# Editing a nanobody against a Chloroflexota hydroxylase

The starting design was a nanobody (VHH) modelled against a largely helical face of a hydroxylase from Chloroflexota.

Target: MTNERSLDEKLLEEGADWIAEMVSEELGGFIPSELCDLVMQAELKIRTETGDLLMDHDSMAERIMEIFIADPEVPTQDGAVSAFIVREILHWEDEFRSMAGHPRRVRG

Starting design: QLQLVESGGGLVQAGGSLRLSCTASGSNYNMGWFRQGPGKEREFVAYIRWKSGKTYYADSVKGRFTISRDNAKNTLYLQMNSLKSEDTAVYYCAAILGYENGGRVWGKGTRVTVSS

Backbone model:
């Protein structure tokens, strides 16, 4: 049994605040780091289960939104959490990974 | 539309210094430098945020490279010191935009060759 967290888990913890800051700045609003964490965790689960490490951001956002719509704790009905926001978070996650030296290629 | 033009590349001996410039046709962009070495994928080098001026560097260049910006001239700089042969690459200026704005916008690149 290993006691170490995976590289992806460490990147999630280090990146969530940075990603939230970048998305908030770009959109002129407030995006909490907790939402960025949720998006990245869902993304990791989807890439692991599908085996599609190159899935494009639009497809990924749609799958993540399916998970979020089923979760009553995520406010998807009023547009506060939307595919648009999820795509922005995924984009800035790729920028964070690039800065951290662990770039990922995504289709499209 | 945003255009980026790099300059300042050339041949330099290991241990030497070089300063790259990138003139942007607009302002208010988060900006960065990337590079592509022979047979390698394009990789991140340095980044500067428009509002805060915060800077970020790849581990391989920390302490040797300095990114800076002159907002009055819409010009981004990369000061490269203590150059190594591993720094040989085409260096690209980039504006780093959000997903809905097309992501990254690239310059055409400027070649840096570090000889031993």
């Amino acid at each position: 049994m290993t006691n170490e967290r995976s590289l992806d888990e460490k990147l999630l913890e280090e990146g969530a605040d940075w990603i939230a800051e970048m998305v908030s700045e770009e959109l002129g609003g407030f995006i909490p780091s907790e939402l960025c964490d949720l998006v990245m965790q869902a993304e990791l689960k989807i890439r692991t289960e599908t085996g599609d490490l190159l899935m494009d951001h639009d497809s990924m956002a749609e799958r993540i939104m399916e998970i979020f719509i089923a979760d009553p704790e995520v406010p998807t009905q009023d547009g506060a959490v939307s595919a648009f926001i999820v795509r922005e978070i995924l984009h800035w996650e790729d920028e964070f990974r690039s800065m951290a030296g662990h770039p990922r290629r995504v289709r499209g | 539309q945003l255009q980026l033009v790099e300059s300042g590349g050339g041949l330099v001996q290991a241990g030497g210094s070089l300063r790259l410039s990138c003139t942007a046709s607009g302002s208010n962009y988060n900006m960065g430098w990337f590079r592509q070495g022979p047979g390698k994928e394009r990789e991140f080098v340095a980044y500067i945020r428009w509002k805060s001026g915060k800077t970020y560097y790849a581990d391989s260049v920390k302490g040797r490279f300095t990114i800076s910006r002159d907002n009055a001239k819409n010009t981004l700089y990369l000061q490269m010191n203590s150059l190594k042969s591993e720094d040989t690459a085409v260096y690209y200026c980039a504006a780093i935009l959000g997903y809905e704005n097309g992501g990254r916008v690239w310059g055409k690149g400027t070649r840096v060759t570090v000889s031993s």

Every structure here, and every gain, loss or lack of change, was estimated by computer rather than measured. Residues are numbered sequentially, without an antibody scheme.

The binder's framework residues F44 and Y47, together with Y56, gathered around target M99. Binder R49 formed salt bridges with target E21 and E25, and binder K51 lay against the latter. In the third binding loop, CDR3, I96 rested on target W92 and E95, Y99 and E100 met the target helix around E88, and R104 paired with target E95. Each round edited the best design so far, called the parent.

## Round 1

Changing I to H at position 96 weakened predicted binding. The isoleucine had rested on target W92 and E95, whereas the variant could not be placed reliably. A polar ring was probably a poor substitute for an aliphatic chain beside tryptophan.

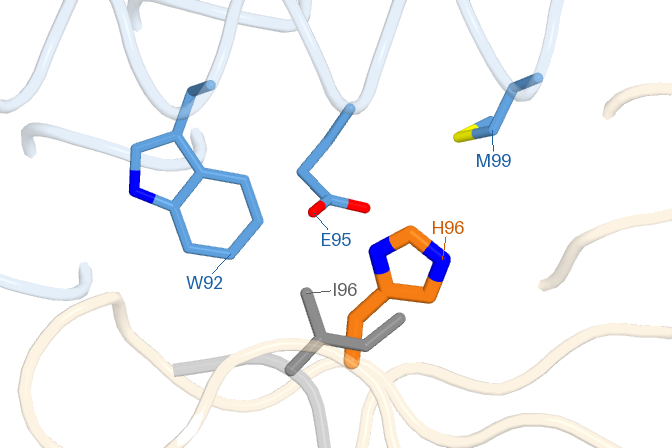
I to H at position 96, with the old side chain gray, the new one orange, and target W92, E95 and M99 blue. The close-ups each come from a single predicted structure, whose polar contacts are dashed; the text goes by what most predictions agree on, which may be fewer bonds.

## Round 2

Predicted binding grew stronger with Y to W at position 56, and this variant became the parent. The tyrosine had touched target W18 and M99 and hydrogen-bonded to W18. Tryptophan kept only the W18 packing, and binder Y99 lost a hydrogen bond to target D58. The broader ring may have buried more surface, but the contacts alone did not explain the gain.

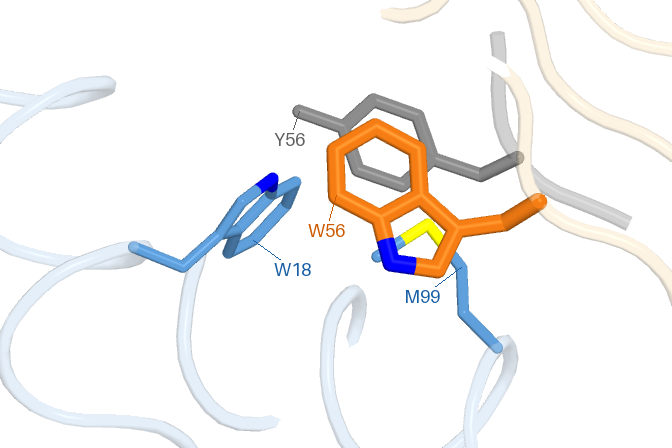
Y to W at position 56, beside target W18 and M99.

## Round 3

The edit E to V at position 100 gave weaker predicted binding. Valine removed a negative charge near target E88, kept the backbone hydrogen bond to it, and extended the packing from target F84 to E26, L27 and E88. New hydrogen bonds also formed to target E26 and H57, while binder R104 lost its bond to target S98. These mostly favorable-looking changes left the decline unexplained.

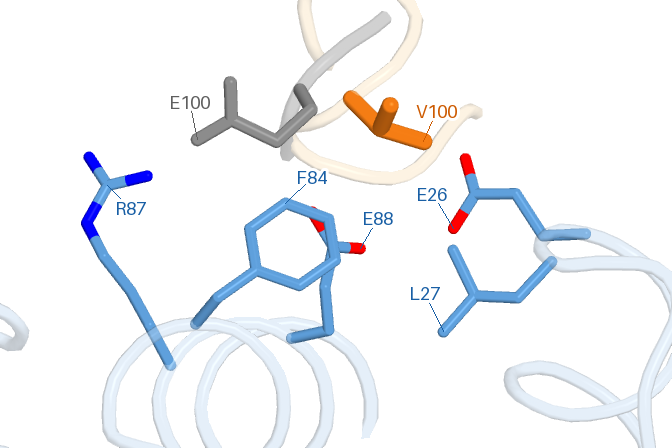
E to V at position 100, among target E26, L27, F84, R87 and E88.

## Round 4

Together, I to M at position 96, E to V at position 100 and R to S at position 104 made predicted binding far weaker. No dependable complex emerged. Serine could not replace the arginine's salt bridge to target E95, a possible cost, although that edit was not isolated.

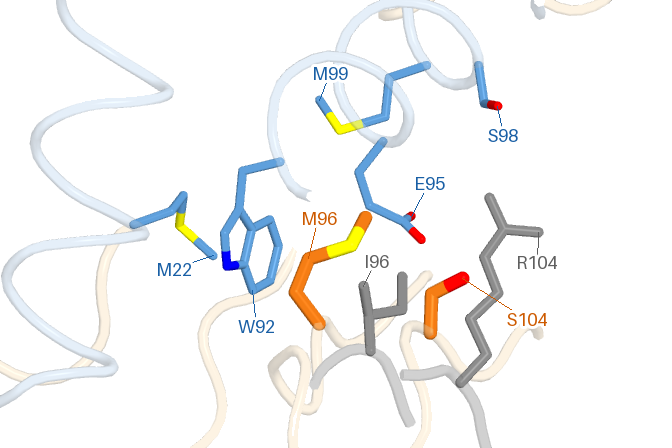
I to M at position 96 and R to S at position 104, near target W92, E95 and S98.

## Round 5

This round combined Y to W at position 47, R to Y at position 49 and I to T at position 96. Predicted binding was much weaker, and the binder's placement was uncertain. Binder Y47 had lain against target W18 and M99, where a larger ring may have been crowded. Losing the arginine's charge beside target E21 and E25, or nonpolar surface beside target W92, could also have mattered.

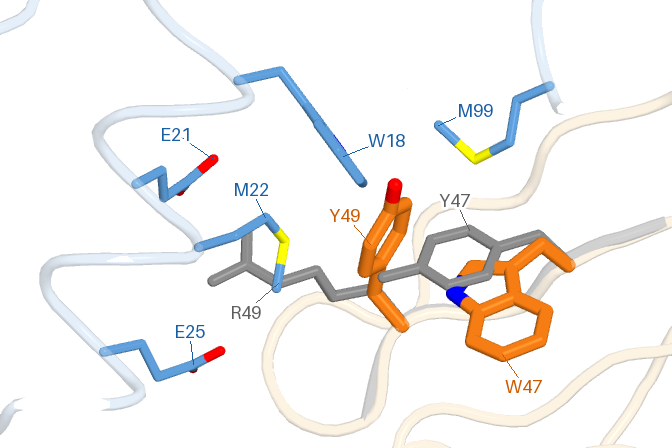
R to Y at position 49 and Y to W at position 47, overlaid on the parent's pose near target W18, E21, E25 and M99.

## Round 6

With R to Y at position 49, K to G at position 51 and E to K at position 100, predicted binding weakened sharply. The model offered no trustworthy arrangement. The first two edits stripped positive charge from beside target E21 and E25, and the third reversed a charge near target F84 and E88. Their effects could not be separated.

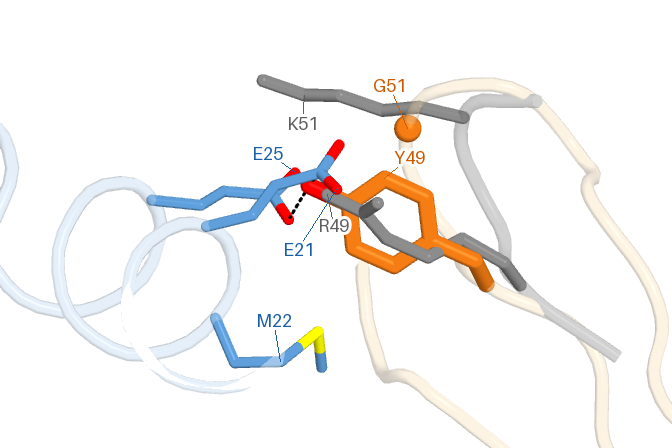
R to Y at position 49 and K to G at position 51, with target E21, M22 and E25.

## Round 7

The edits Y to S at position 99, E to V at position 100 and R to G at position 104 left predicted binding far weaker, with no clear binding mode. In the parent, the tyrosine had covered target R87 and H91, and the arginine had held target E95 and S98. Shrinking both probably removed much of CDR3's support.

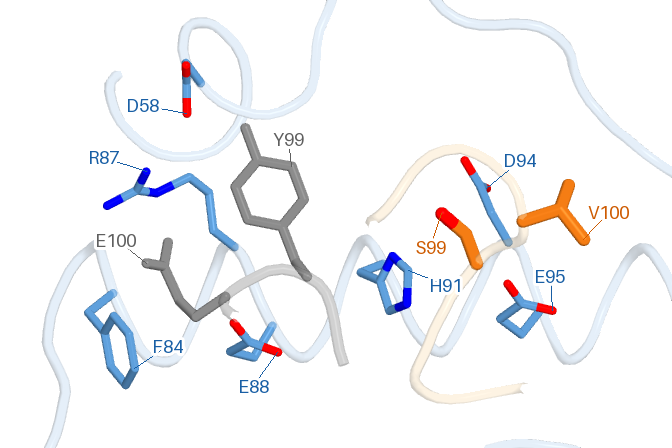
Y to S at position 99 and E to V at position 100, overlaid on the parent's pose near target F84, R87, E88 and H91.

## Round 8

Predicted binding became much weaker after I to N at position 96, N to E at position 101 and G to F at position 103. The variant's position was unresolved, but each edit had a plausible cost. Asparagine brought polarity beside target W92, glutamate replaced a hydrogen-bond partner of target E26 with a like charge, and phenylalanine added bulk where glycine had only grazed target H91.

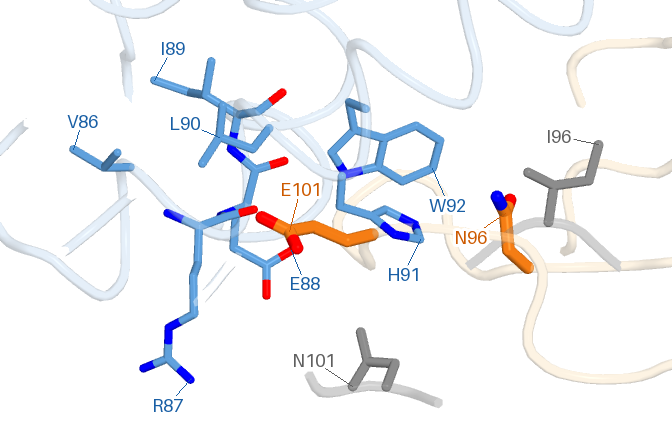
I to N at position 96 and N to E at position 101, overlaid on the parent's pose with target V86 through W92.

## Round 9

On its own, R to W at position 104 greatly weakened predicted binding, and no reliable complex was found. The arginine had made a salt bridge to target E95 and a hydrogen bond to target S98. A bulky neutral ring could not supply that charge and may also have fitted badly.

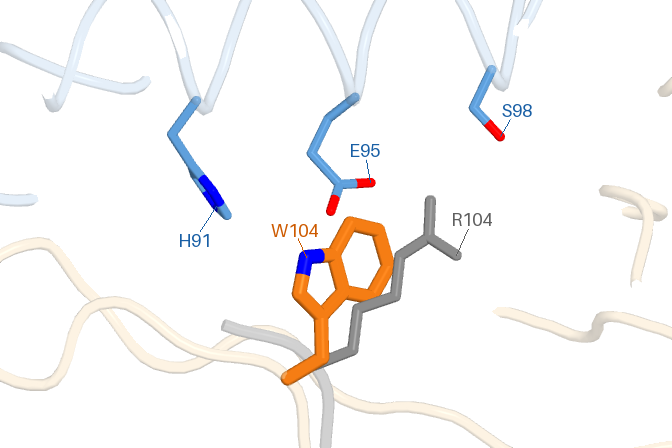
R to W at position 104, overlaid on the parent's pose beside target H91, E95 and S98.

## Round 10

Combining R to H at position 49, K to N at position 51 and I to M at position 96 strengthened predicted binding, and all three were carried forward. Histidine replaced the salt bridges to target E21 and E25 with packing against both and a hydrogen bond to E25, which asparagine scarcely reached. Methionine kept the contacts with target W92 and E95. Elsewhere, binder N30 settled against target M22, and binder N101 lost its hydrogen bond to target E26. No edit could take sole credit, but those salt bridges were evidently dispensable here.

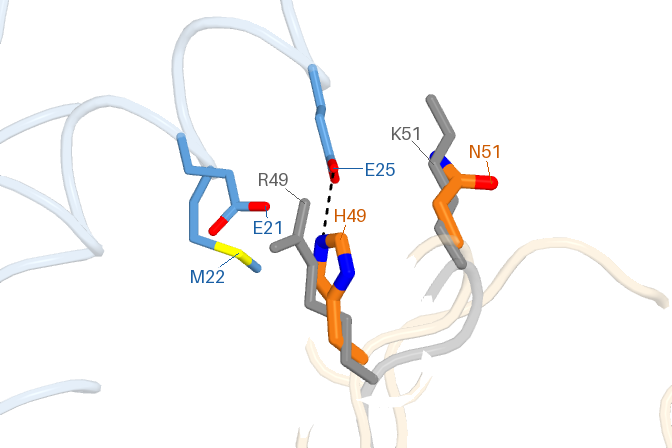
R to H at position 49 and K to N at position 51, facing target E21, M22 and E25.

## Round 11

The edits S to T at position 52, E to V at position 100 and R to S at position 104 gave stronger predicted binding and a new parent. Position 52 had no lasting target contact before or after, and serine gave up the arginine's links to target E95 and S98. Valine again nestled among target E26, L27, F84 and E88. Binder Y47, G98 and Y99 gained hydrogen bonds to target W18, E26 and H57, respectively.

Binder M96, V100 and S104 had fared badly together in round 4. Only positions 49, 51 and 52 now differed, so the value of that combination apparently depended on its surroundings.

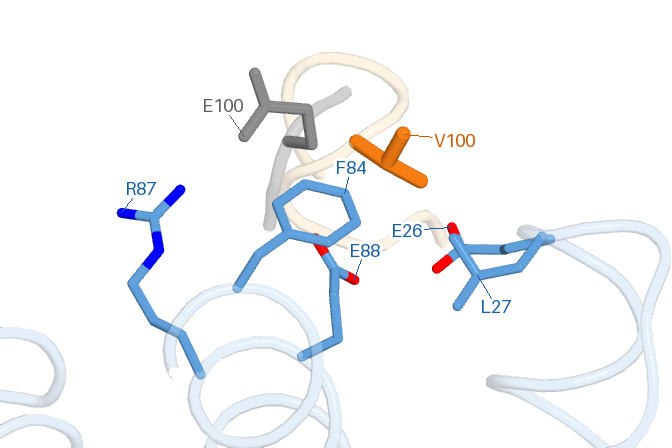
E to V at position 100, with target E26, L27, F84, R87 and E88.

## Round 12

Reverting H to R at position 49 and M to I at position 96, along with Y to S at position 99, made predicted binding far weaker. The variant lacked a credible placement. The tyrosine had hydrogen-bonded to target H57 and lain across target R87, E88 and H91, probably beyond serine's reach, though the reversions may also have contributed.

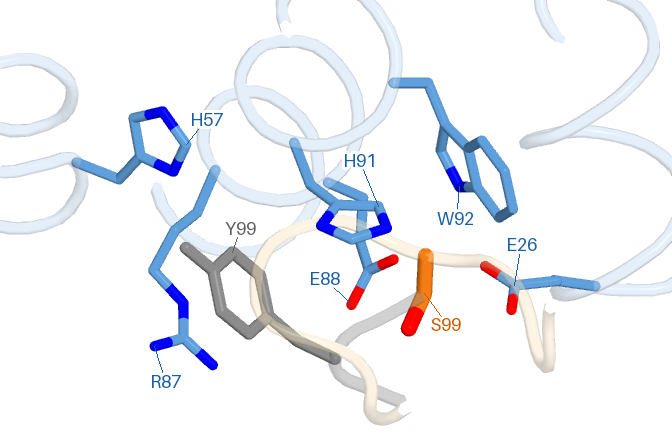
Y to S at position 99, overlaid on the parent's pose near target H57, R87, E88 and H91.

## Round 13

The single edit H to F at position 49 produced much weaker predicted binding and an uncertain complex. Histidine had touched target E21 and hydrogen-bonded to target E25. Phenylalanine kept a flat ring but lacked polar atoms, suggesting that this acidic patch needed a hydrogen-bonding partner.

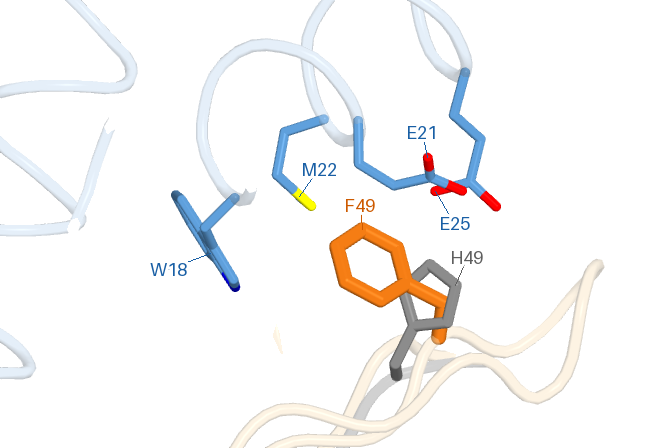
H to F at position 49, beside target W18, E21, M22 and E25.

## Round 14

After N to F at position 30, L to K at position 97 and Y to S at position 99, predicted binding was far weaker, with no settled geometry. Phenylalanine could not reproduce the asparagine's hydrogen bond to target E25, and serine again removed the ring beside target H57. Binder L97 had bonded to target H91 through its backbone, so lysine's role was harder to judge.

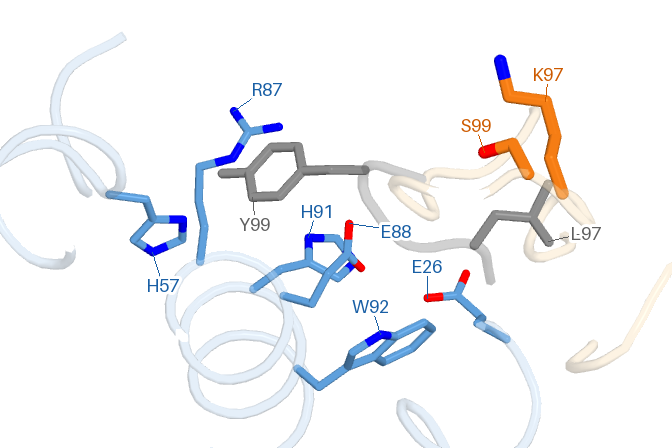
Y to S at position 99 and L to K at position 97, overlaid on the parent's pose near target H57, E88 and H91.

## Round 15

Changing only M to I at position 96 weakened predicted binding greatly. Methionine in this parent reached target W18, W92 and E95, while isoleucine missed W18. Binder Y47 also lost its hydrogen bond to W18, and binder N30 and W56 parted from target M22 and E14, despite new contacts at binder positions 49 and 51. The longer, unbranched methionine probably helped the whole face seat properly.

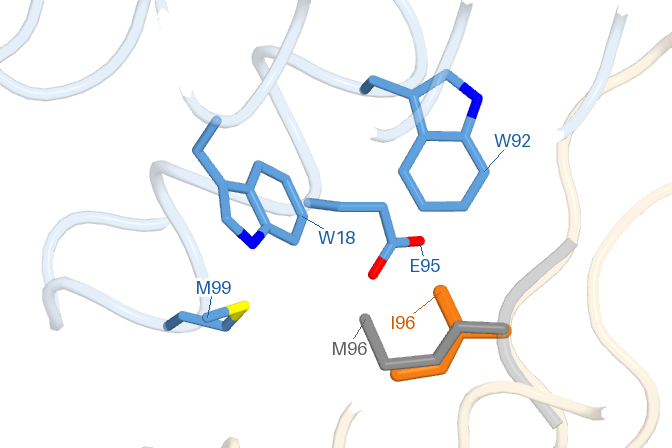
M to I at position 96, among target W18, W92, E95 and M99.

## Round 16

The combination of H to R at position 49, W to Y at position 56 and Y to V at position 99 gave much weaker predicted binding. The binder could not be positioned with confidence. In the parent, W56 had touched target E14, F96 and M99 and hydrogen-bonded to the M99 backbone. Smaller residues there and beside target H57 plausibly cost packing, but no single cause was established.

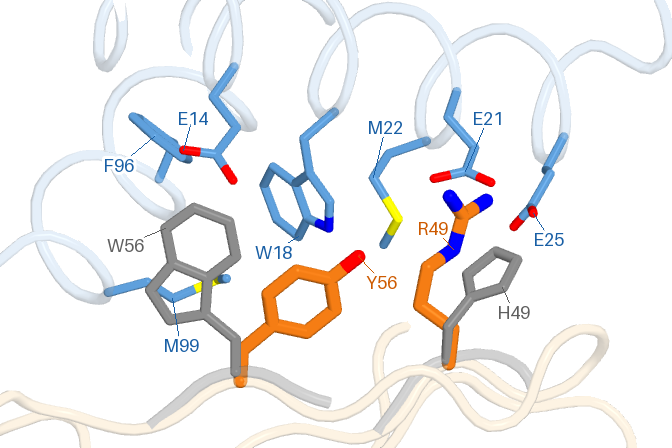
W to Y at position 56 and H to R at position 49, overlaid on the parent's pose near target E14, E21, E25, F96 and M99.

## Round 17

With H to R at position 49, Y to R at position 99 and N to D at position 101, predicted binding was far weaker, and no convincing complex formed. Charge repulsion was a possible reason: arginine replaced a ring lying against target R87, and aspartate replaced an amide that had bonded to target E26 in this parent.

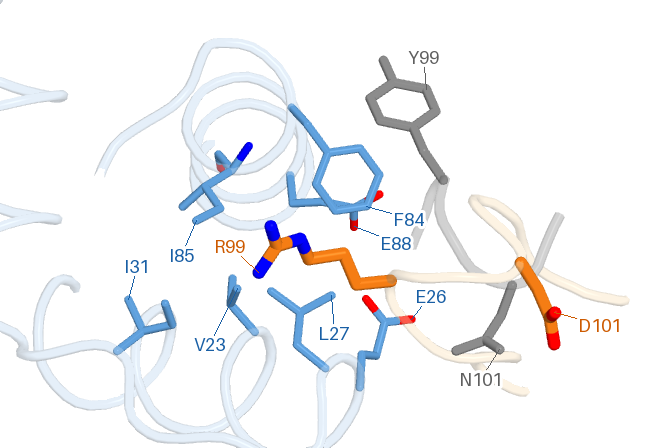
Y to R at position 99 and N to D at position 101, overlaid on the parent's pose near target E26, L27, F84 and E88.

## What the predictions favored

The best design came from round 11, with a confidently modelled interface and far stronger predicted binding than the start. Its edited residues were H49, N51, T52, W56, M96, V100 and S104.

Final design: QLQLVESGGGLVQAGGSLRLSCTASGSNYNMGWFRQGPGKEREFVAYIHWNTGKTWYADSVKGRFTISRDNAKNTLYLQMNSLKSEDTAVYYCAAMLGYVNGGSVWGKGTRVTVSS

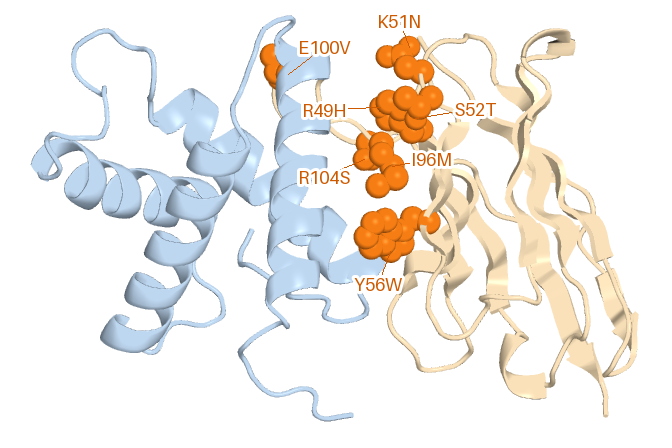
The final complex, with the target pale blue, the binder pale orange and side chains that differ from the start as orange spheres.

The predictions favored aromatic binder residues at positions 44, 47 and 56 around target W18 and M99, with tryptophan preferred to tyrosine at 56. Single edits also supported a flexible, nonpolar methionine at binder position 96, spanning target W18 and W92, and a hydrogen-bonding histidine over phenylalanine at 49, facing target E25.

In CDR3, the favored design kept tyrosine at 99 against target H57 and H91, and a neutral amide at 101 beside target E26. Replacements at both fared badly, though always alongside other edits. Valine at 100, against target L27 and F84, and serine at 104 were favored only in a suitable background.

The predictions argued against polar residues at binder position 96, phenylalanine at 49 and tryptophan at 104. More tentatively, they discouraged losing the ring at 99 or placing an acid at 101.